Side-chain replacements in a minibinder against a Flavobacteriales four helix bundle protein

The target is a four helix bundle protein from Flavobacteriales, or possibly one domain of it: MEVNEPNFDKIYNLEDRLVRFAGECIFFVRKLDKTFELDYYKNQLIRSSGSVALNYGEAQGSITDKDFIFKVSLAVKELKESRNSLKVIDYINEGNLEERKWLLTEVEELIAIASKMINNKK

The starting minibinder is: MRKKDSEEMADVLIDMLEEDDDAFDEAAEAAQEVIDEAGGAPGAVDAGVDAFEEQMDKYLKSQ

Computed backbone of the complex, before any changes:
Amino acid sequence: MEVNEPNFDKIYNLEDRLVRFAGECIFFVRKLDKTFELDYYKNQLIRSSGSVALNYGEAQGSITDKDFIFKVSLAVKELKESRNSLKVIDYINEGNLEERKWLLTEVEELIAIASKMINNKK
Amino acid sequence: MRKKDSEEMADVLIDMLEEDDDAFDEAAEAAQEVIDEAGGAPGAVDAGVDAFEEQMDKYLKSQ
Repeated sequence: MEVNEPNFDKIYNLEDRLVRFAGECIFFVRKLDKTFELDYYKNQLIRSSGSVALNYGEAQGSITDKDFIFKVSLAVKELKESRNSLKVIDYINEGNLEERKWLLTEVEELIAIASKMINNKK
Repeated sequence: MRKKDSEEMADVLIDMLEEDDDAFDEAAEAAQEVIDEAGGAPGAVDAGVDAFEEQMDKYLKSQ
């Protein structure tokens, strides 16, 4: 994760953050050892993190507030599943430590943001 | 049963997400089953939302 200062356009767009999160998950799992016990969590993380971006994209096309809230809540569920997979991988101390810390911090922030979007539809 | 407005739905949904992951998962699965059975028919998403709201009512009664 080599960075200049993040530009504000990247910070303000939730869709871009979710796509980046999924991409960083891919980069992270590509570097993990090929063991039977890791394969389960690698596959789960890729599925769940990719599903977040898809569910949020569908929510942006929603016609009703209820449909939007429902779709964003599915994205929150997938973020929580991604967090669980990352927590297991972190517990067993696998993968790059700085990448794990970034992913765990980012997923917590994304959960908070998505939950706030549901709340703001009040 | 009366449908919730979007503000009521959001309140219950946030509570489920924070307090009872299993209740949320059951509600989401019930909604998804309805959507899948409709096979892309008009109103499939609306029917799914209705199924989700039924599970939310069960959650509220269990509180």

Nothing here is measured: all structures and all effects on binding are a model's predictions.

1. The first candidate is K4F+E7K. In the starting binder, loop residue K4 makes a backbone hydrogen bond to target K66, and E7 in helix 1 rests against target K122. The predicted outcome for engagement of the target is an improvement, and the candidate becomes the running best. F4 keeps the backbone bond, while K7 has no steady partner in this structure. These contacts do not explain the gain, and neither replacement can be credited alone.

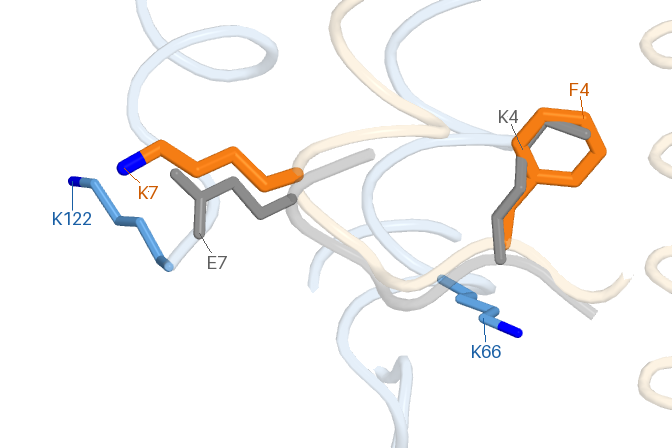
K4F+E7K beside target K66 and K122, with old side chains gray, new ones orange and target residues blue. Throughout, dashed lines are the polar contacts of just the one model drawn; the description keeps to bonds found in a majority of the models.

2. L17Q replaces a helix 1 leucine that lies against target S73, V76 and K77 and makes a backbone hydrogen bond to target K80. If it is introduced, binding is expected to weaken, so the running best stands. The model cannot place this candidate reliably. A plausible reason is that a polar amide is a poor substitute for leucine beside the hydrophobic target V76.

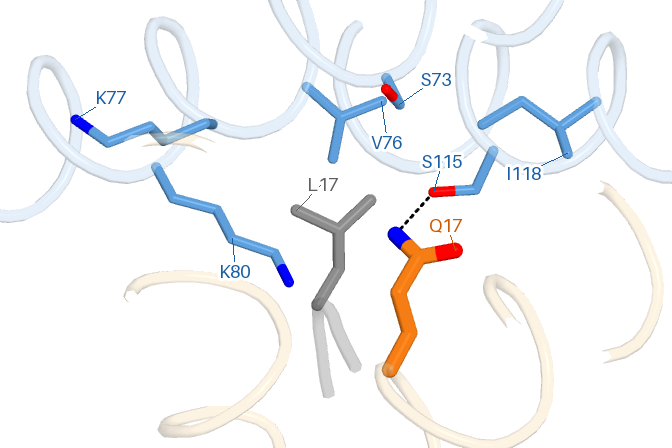
L17Q with target S73, V76, K77, K80, S115 and I118.

3. I35L alters a helix 2 residue that only grazes target F70. The prediction is strongly favorable, and L35 joins the running best. The leucine now sits against that ring, probably because branching farther from the backbone suits the space. Contacts shift elsewhere too: binder S6 meets target D65 and K66, binder M9 leans toward target I69 and away from F70, and binder L13 leaves target I69 and S73. The gain may therefore reflect a wider reseating.

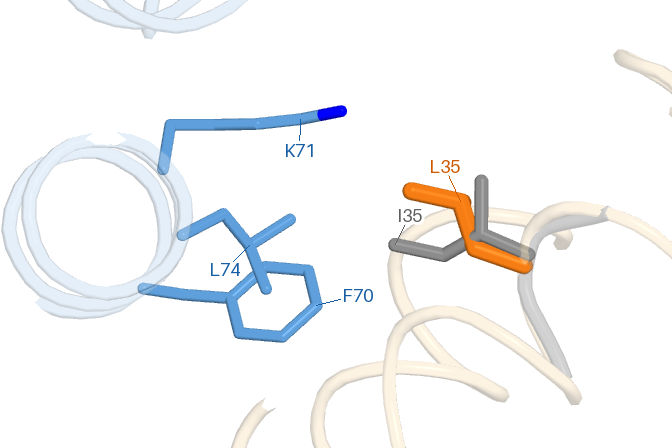
I35L with target F70, K71 and L74, the old binder laid onto the new pose.

4. L17S+L35Y changes two leucines: L17, now only lightly touching target V76, K80 and S115, and L35, against target F70. The pair is predicted to disfavor binding and is not kept. S17 hydrogen-bonds to target K80, while Y35 contacts target F70 and K71 and hydrogen-bonds to target E58 and K71. Nearby, binder V45 trades target F70 for D67. The new bonds may not repay the cost of taking polar groups out of water, though either replacement could be responsible.

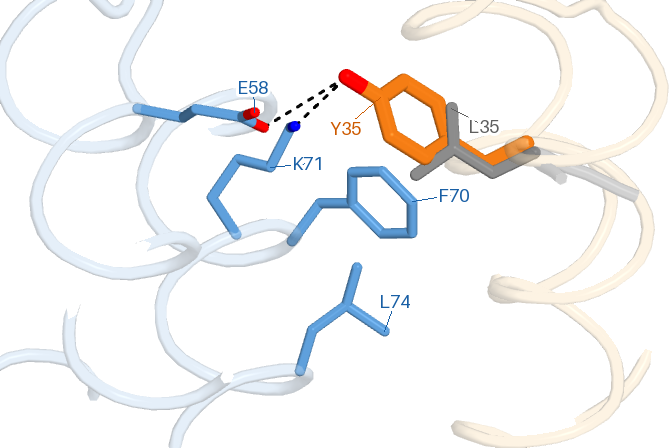
L35Y with target E58, F70, K71 and L74.

5. L13I+E29D involves L13 in helix 1, which touches target I118, and E29 in helix 2, which just reaches target K77. The computed verdict is stabilizing for binding, and both replacements enter the running best. I13 retains the leucine's contact, D29 forms a salt bridge with target K77 despite the like charge of target E81 nearby, and binder M9 regains target F70. The bridge or the altered packing could account for the gain; the two are not separated.

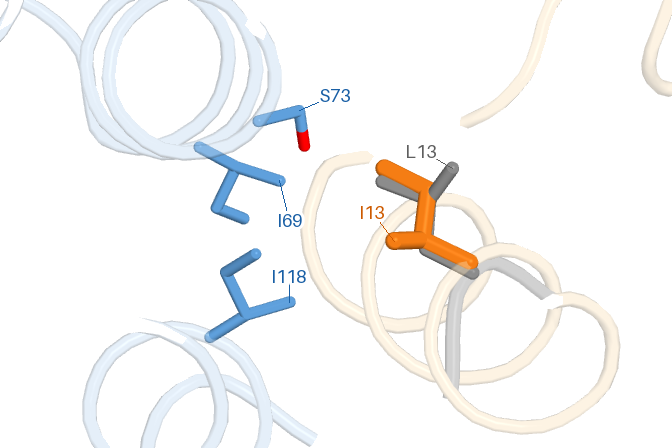
L13I with target I69, S73 and I118.

6. K7E+I14T changes helix 1, where K7 now lies against target K122 and I14 contacts target I118, N119 and K122. Where these replacements are made, predicted affinity is preserved, and the running best stays. E7 still touches target K122, while T14 keeps only target N119. Unless the two effects cancel, this region seems to tolerate both a reversed charge and a smaller side chain.

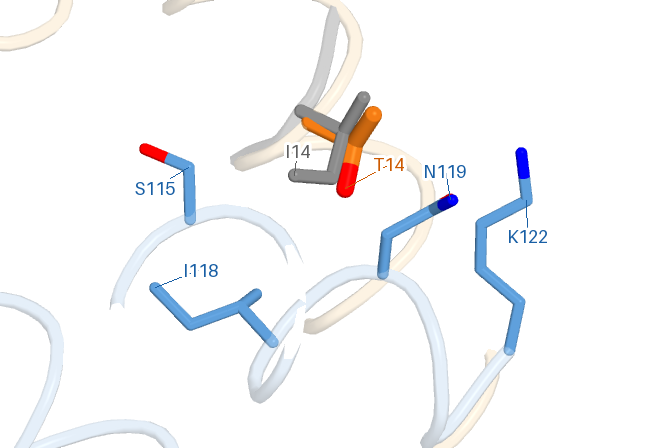
I14T with target S115, I118, N119 and K122.

7. F24Q+D29M changes helix 2, where F24 spreads across target S73, V76, K77 and K80 and D29 pairs with target K77. The modelled outcome for engagement is a loss, and the candidate is set aside. Q24 hydrogen-bonds to target S73 and K80, and M29 finds no lasting contact. Those bonds probably cannot make up for the combined removal of a broad aromatic surface and a salt bridge.

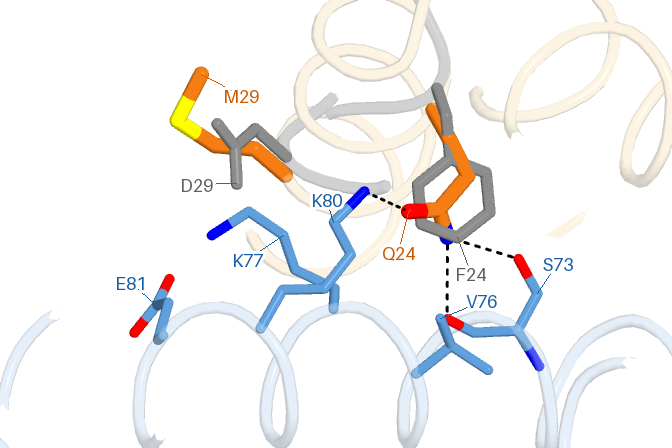
F24Q+D29M with target S73, V76, K77, K80 and E81.

8. I13V+V49K alters I13, against target I118, and V49 in helix 3, against target F70. With both introduced, binding is expected to stay about the same, and neither is carried forward. Both contacts survive, and K49 adds a salt bridge with target D67. Lysine's hydrocarbon stem may stand in for valine, while a bridge that competes with water often adds little.

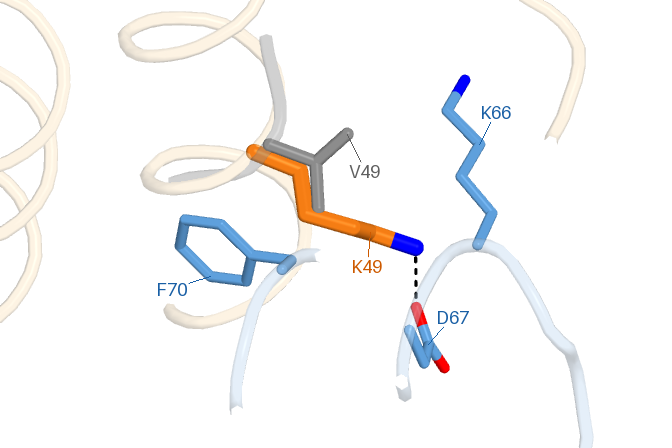
V49K with target K66, D67 and F70.

9. M9Q replaces a helix 1 methionine nestled against target K66, I69 and F70. The prediction is no appreciable effect, so M9 stays. Q9 touches target K66 and I69 and hydrogen-bonds to the backbone of that lysine, but no longer reaches target F70. Binder S6 also loses target K66. The new bond may roughly offset the lost packing.

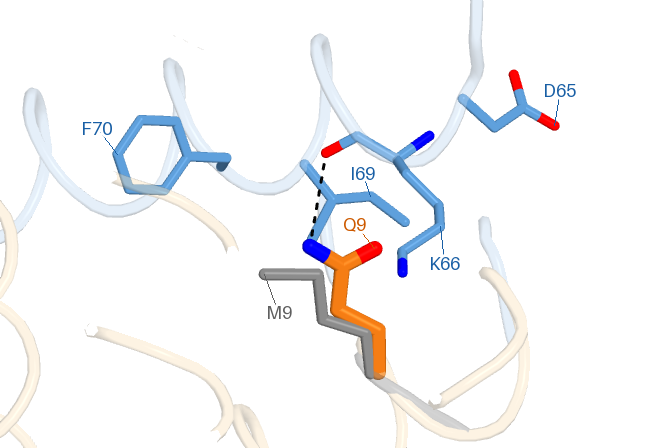
M9Q with target D65, K66, I69 and F70.

10. I13E+F24H replaces the isoleucine beside target I118 and the phenylalanine covering target S73, V76, K77 and K80. The pair is predicted to disfavor binding strongly, and the running best is retained. No dependable bound arrangement emerges, so new contacts cannot be assigned. A carboxylate beside a hydrophobic residue and a smaller, more polar ring could each be costly, but their shares are unknown.

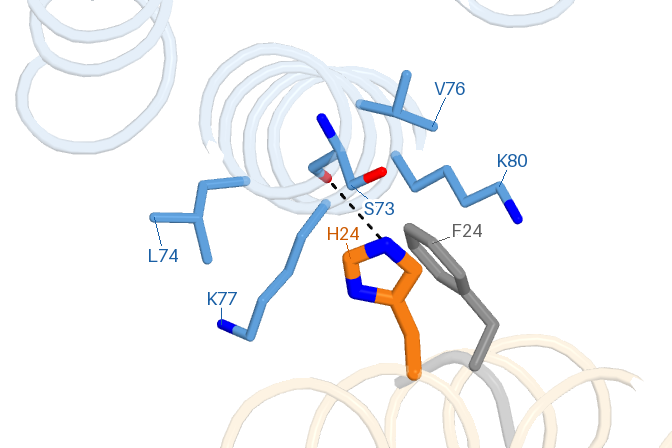
F24H with target S73, L74, V76, K77 and K80.

11. F4Y adds a hydroxyl to the loop residue that makes a backbone hydrogen bond to target K66. The computed verdict is neutral for binding, and F4 remains. Y4 makes the same bond, which suggests that the hydroxyl has little to contribute where contact runs through the main chain.

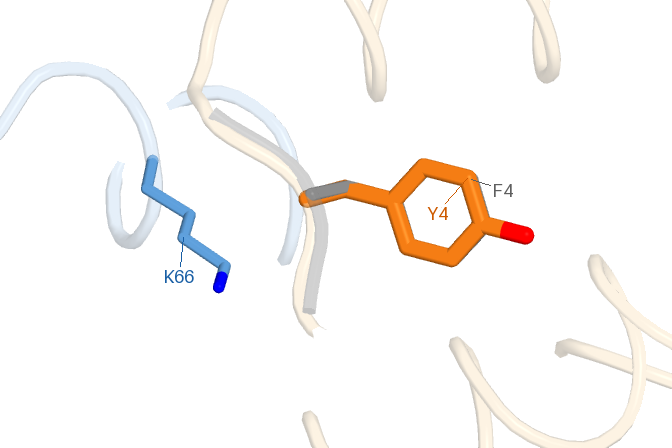
F4Y with target K66.

12. K7E+V45H changes K7, against target K122, and V45 in helix 3, against target F70 and K71. Modelled affinity holds level, leaving the running best in place. Both new residues keep those contacts, and H45 also touches and hydrogen-bonds to target D67, which is no longer close to the like charge of binder D46. These apparent advantages bring no net gain, perhaps because water already solvates the polar groups well.

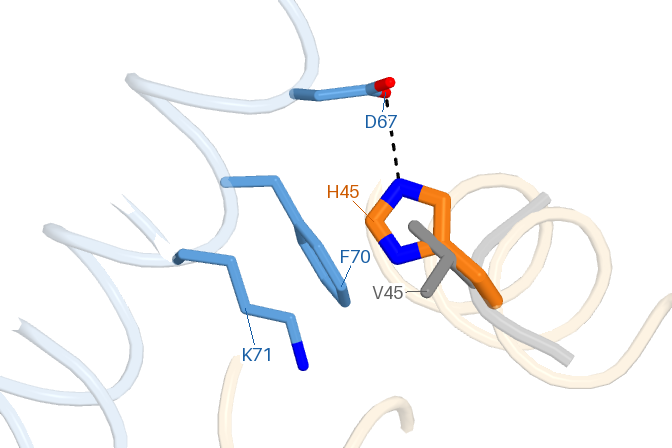
V45H with target D67, F70 and K71.

13. E53D shortens a helix 3 acid that forms a salt bridge with target K66. The predicted outcome for engagement is essentially no change, and E53 is kept. D53 preserves the bridge, and binder V49 picks up a contact with the same lysine, which is presumably flexible enough to meet either acid.

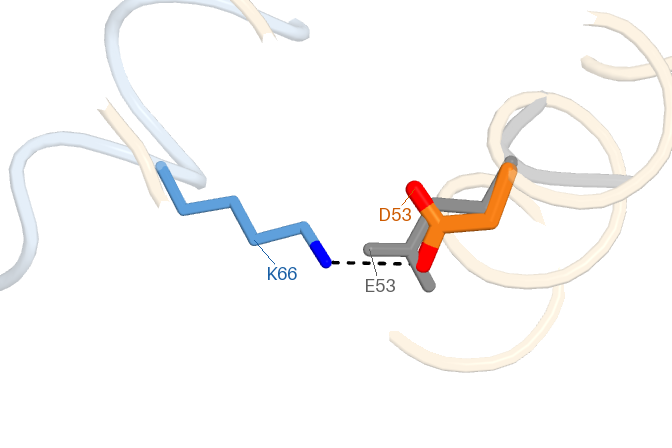
E53D with target K66.

14. D25N removes the charge from a helix 2 residue that touches target K77 and forms a salt bridge with target K80. If it is introduced, binding is expected to remain much as it is, and the running best stands. N25 keeps the first contact and loses the bridge. That bridge seems dispensable, possibly because binder D21 also pairs with target K80.

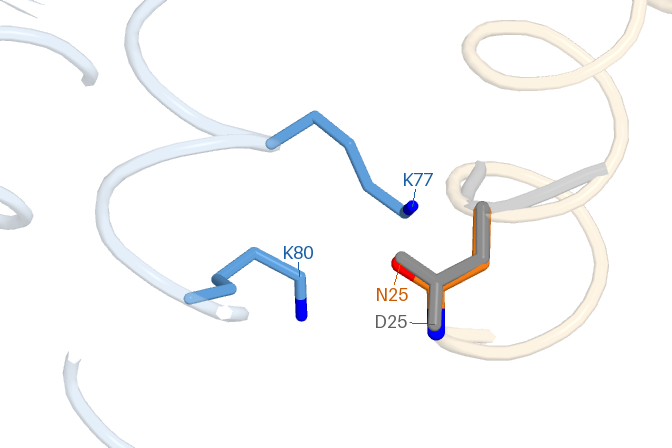
D25N with target K77 and K80.

15. I13V+V49E trims the isoleucine at target I118 and puts an acid in place of the valine at target F70. The prediction is no net effect, and neither replacement is adopted. V13 keeps its partner. E49 lies against target K66 and F70, bridging to the lysine while approaching the negative target D67, so attraction and repulsion may balance.

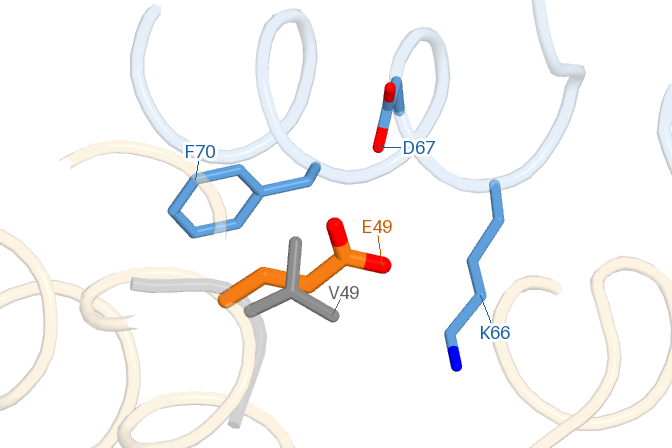
V49E with target K66, D67 and F70.

16. F52D+E53I changes neighbors in helix 3: F52 rests against target F70 and S73, and E53 pairs with target K66. Together they are predicted to disfavor binding heavily, and they are not kept. The model finds no trustworthy placement for this candidate. Putting a charge where two rings met while also removing a salt bridge is the likely cause, though neither replacement is tested alone.

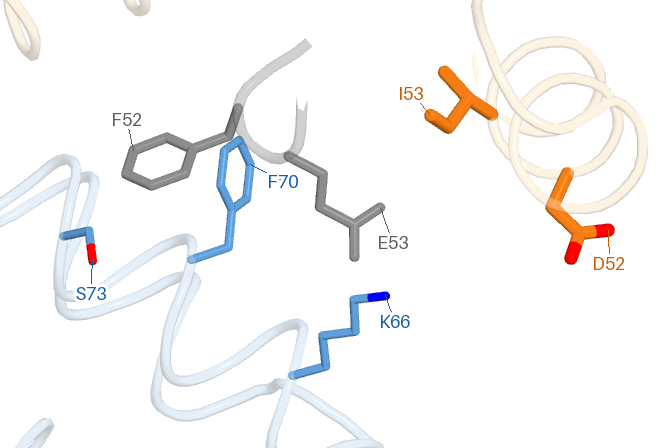
F52D+E53I with target K66, F70 and S73, the candidate laid onto the earlier design's pose.

17. V49E by itself replaces the helix 3 valine touching target F70. Where it is made, predicted affinity is preserved, and V49 stays. E49 still touches the ring and sits near target D67, this time without a bridge to target K66. Tolerance of the acid therefore seems not to depend on that bridge. More likely, valine, lysine and glutamate all offer the ring enough hydrocarbon.

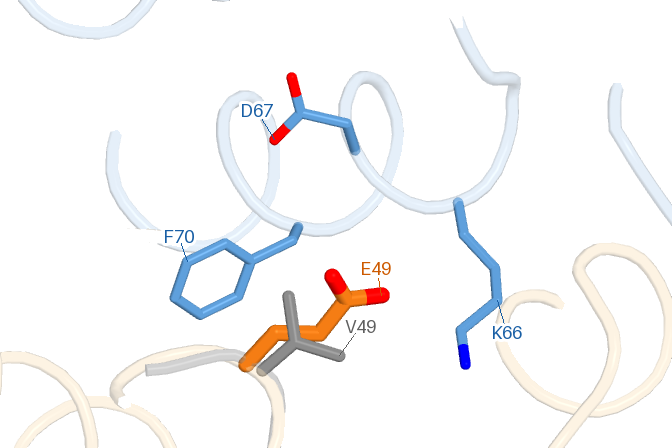
V49E alone, with target K66, D67 and F70.

The best design overall is candidate 5, which carries K4F+E7K+L13I+E29D+I35L. Its interface is modelled with confidence, and it is predicted to bind far better than the start: MRKFDSKEMADVIIDMLEEDDDAFDEAADAAQEVLDEAGGAPGAVDAGVDAFEEQMDKYLKSQ

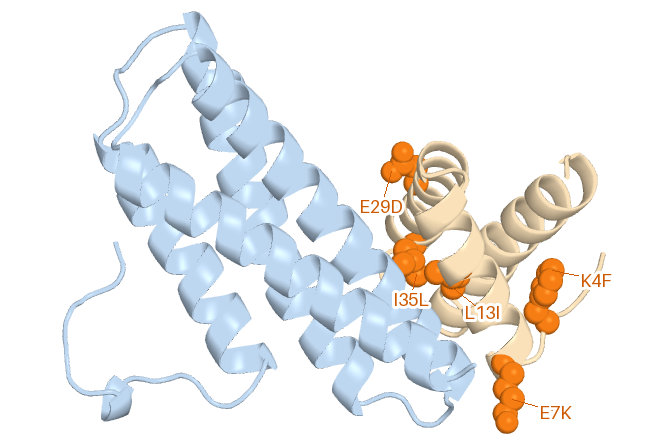
The whole final complex, with the target pale blue, the binder pale orange and side chains that differ from the start as orange spheres.

Against this target, the predictions favor hydrophobic cover for target F70, supplied by binder M9, A31, L35, V45, V49 and F52. Shape matters at binder position 35, where leucine in place of isoleucine gives the only large gain. The predictions also favor a broad nonpolar ring at binder position 24, over target S73, V76, K77 and K80, and a branched aliphatic residue such as isoleucine or valine at position 13, beside target I118. The evidence for binder positions 13, 24 and 52 comes only from paired replacements.

Around these patches, the favored design sets acids against the target's lysines: binder D29 at K77, D21 and D25 at K80, E53 at K66 and D11 at K122. Individual bridges need not matter much, since removing the one at binder position 25 or adding one at 49 leaves predicted binding level. Binder positions 7, 9, 14, 45 and 49 appear to accept the polar or charged residues tried, position 4 takes phenylalanine or tyrosine, and position 53 takes either acid.

What the predictions discourage is trading the main hydrophobic side chains for polar ones. Every candidate with weaker predicted binding does so at one or more of binder positions 13, 17, 24, 35 and 52, and new hydrogen bonds do not rescue those that form them. Leucine remains the favored choice at binder position 17, even though its contacts are faint in the later structures.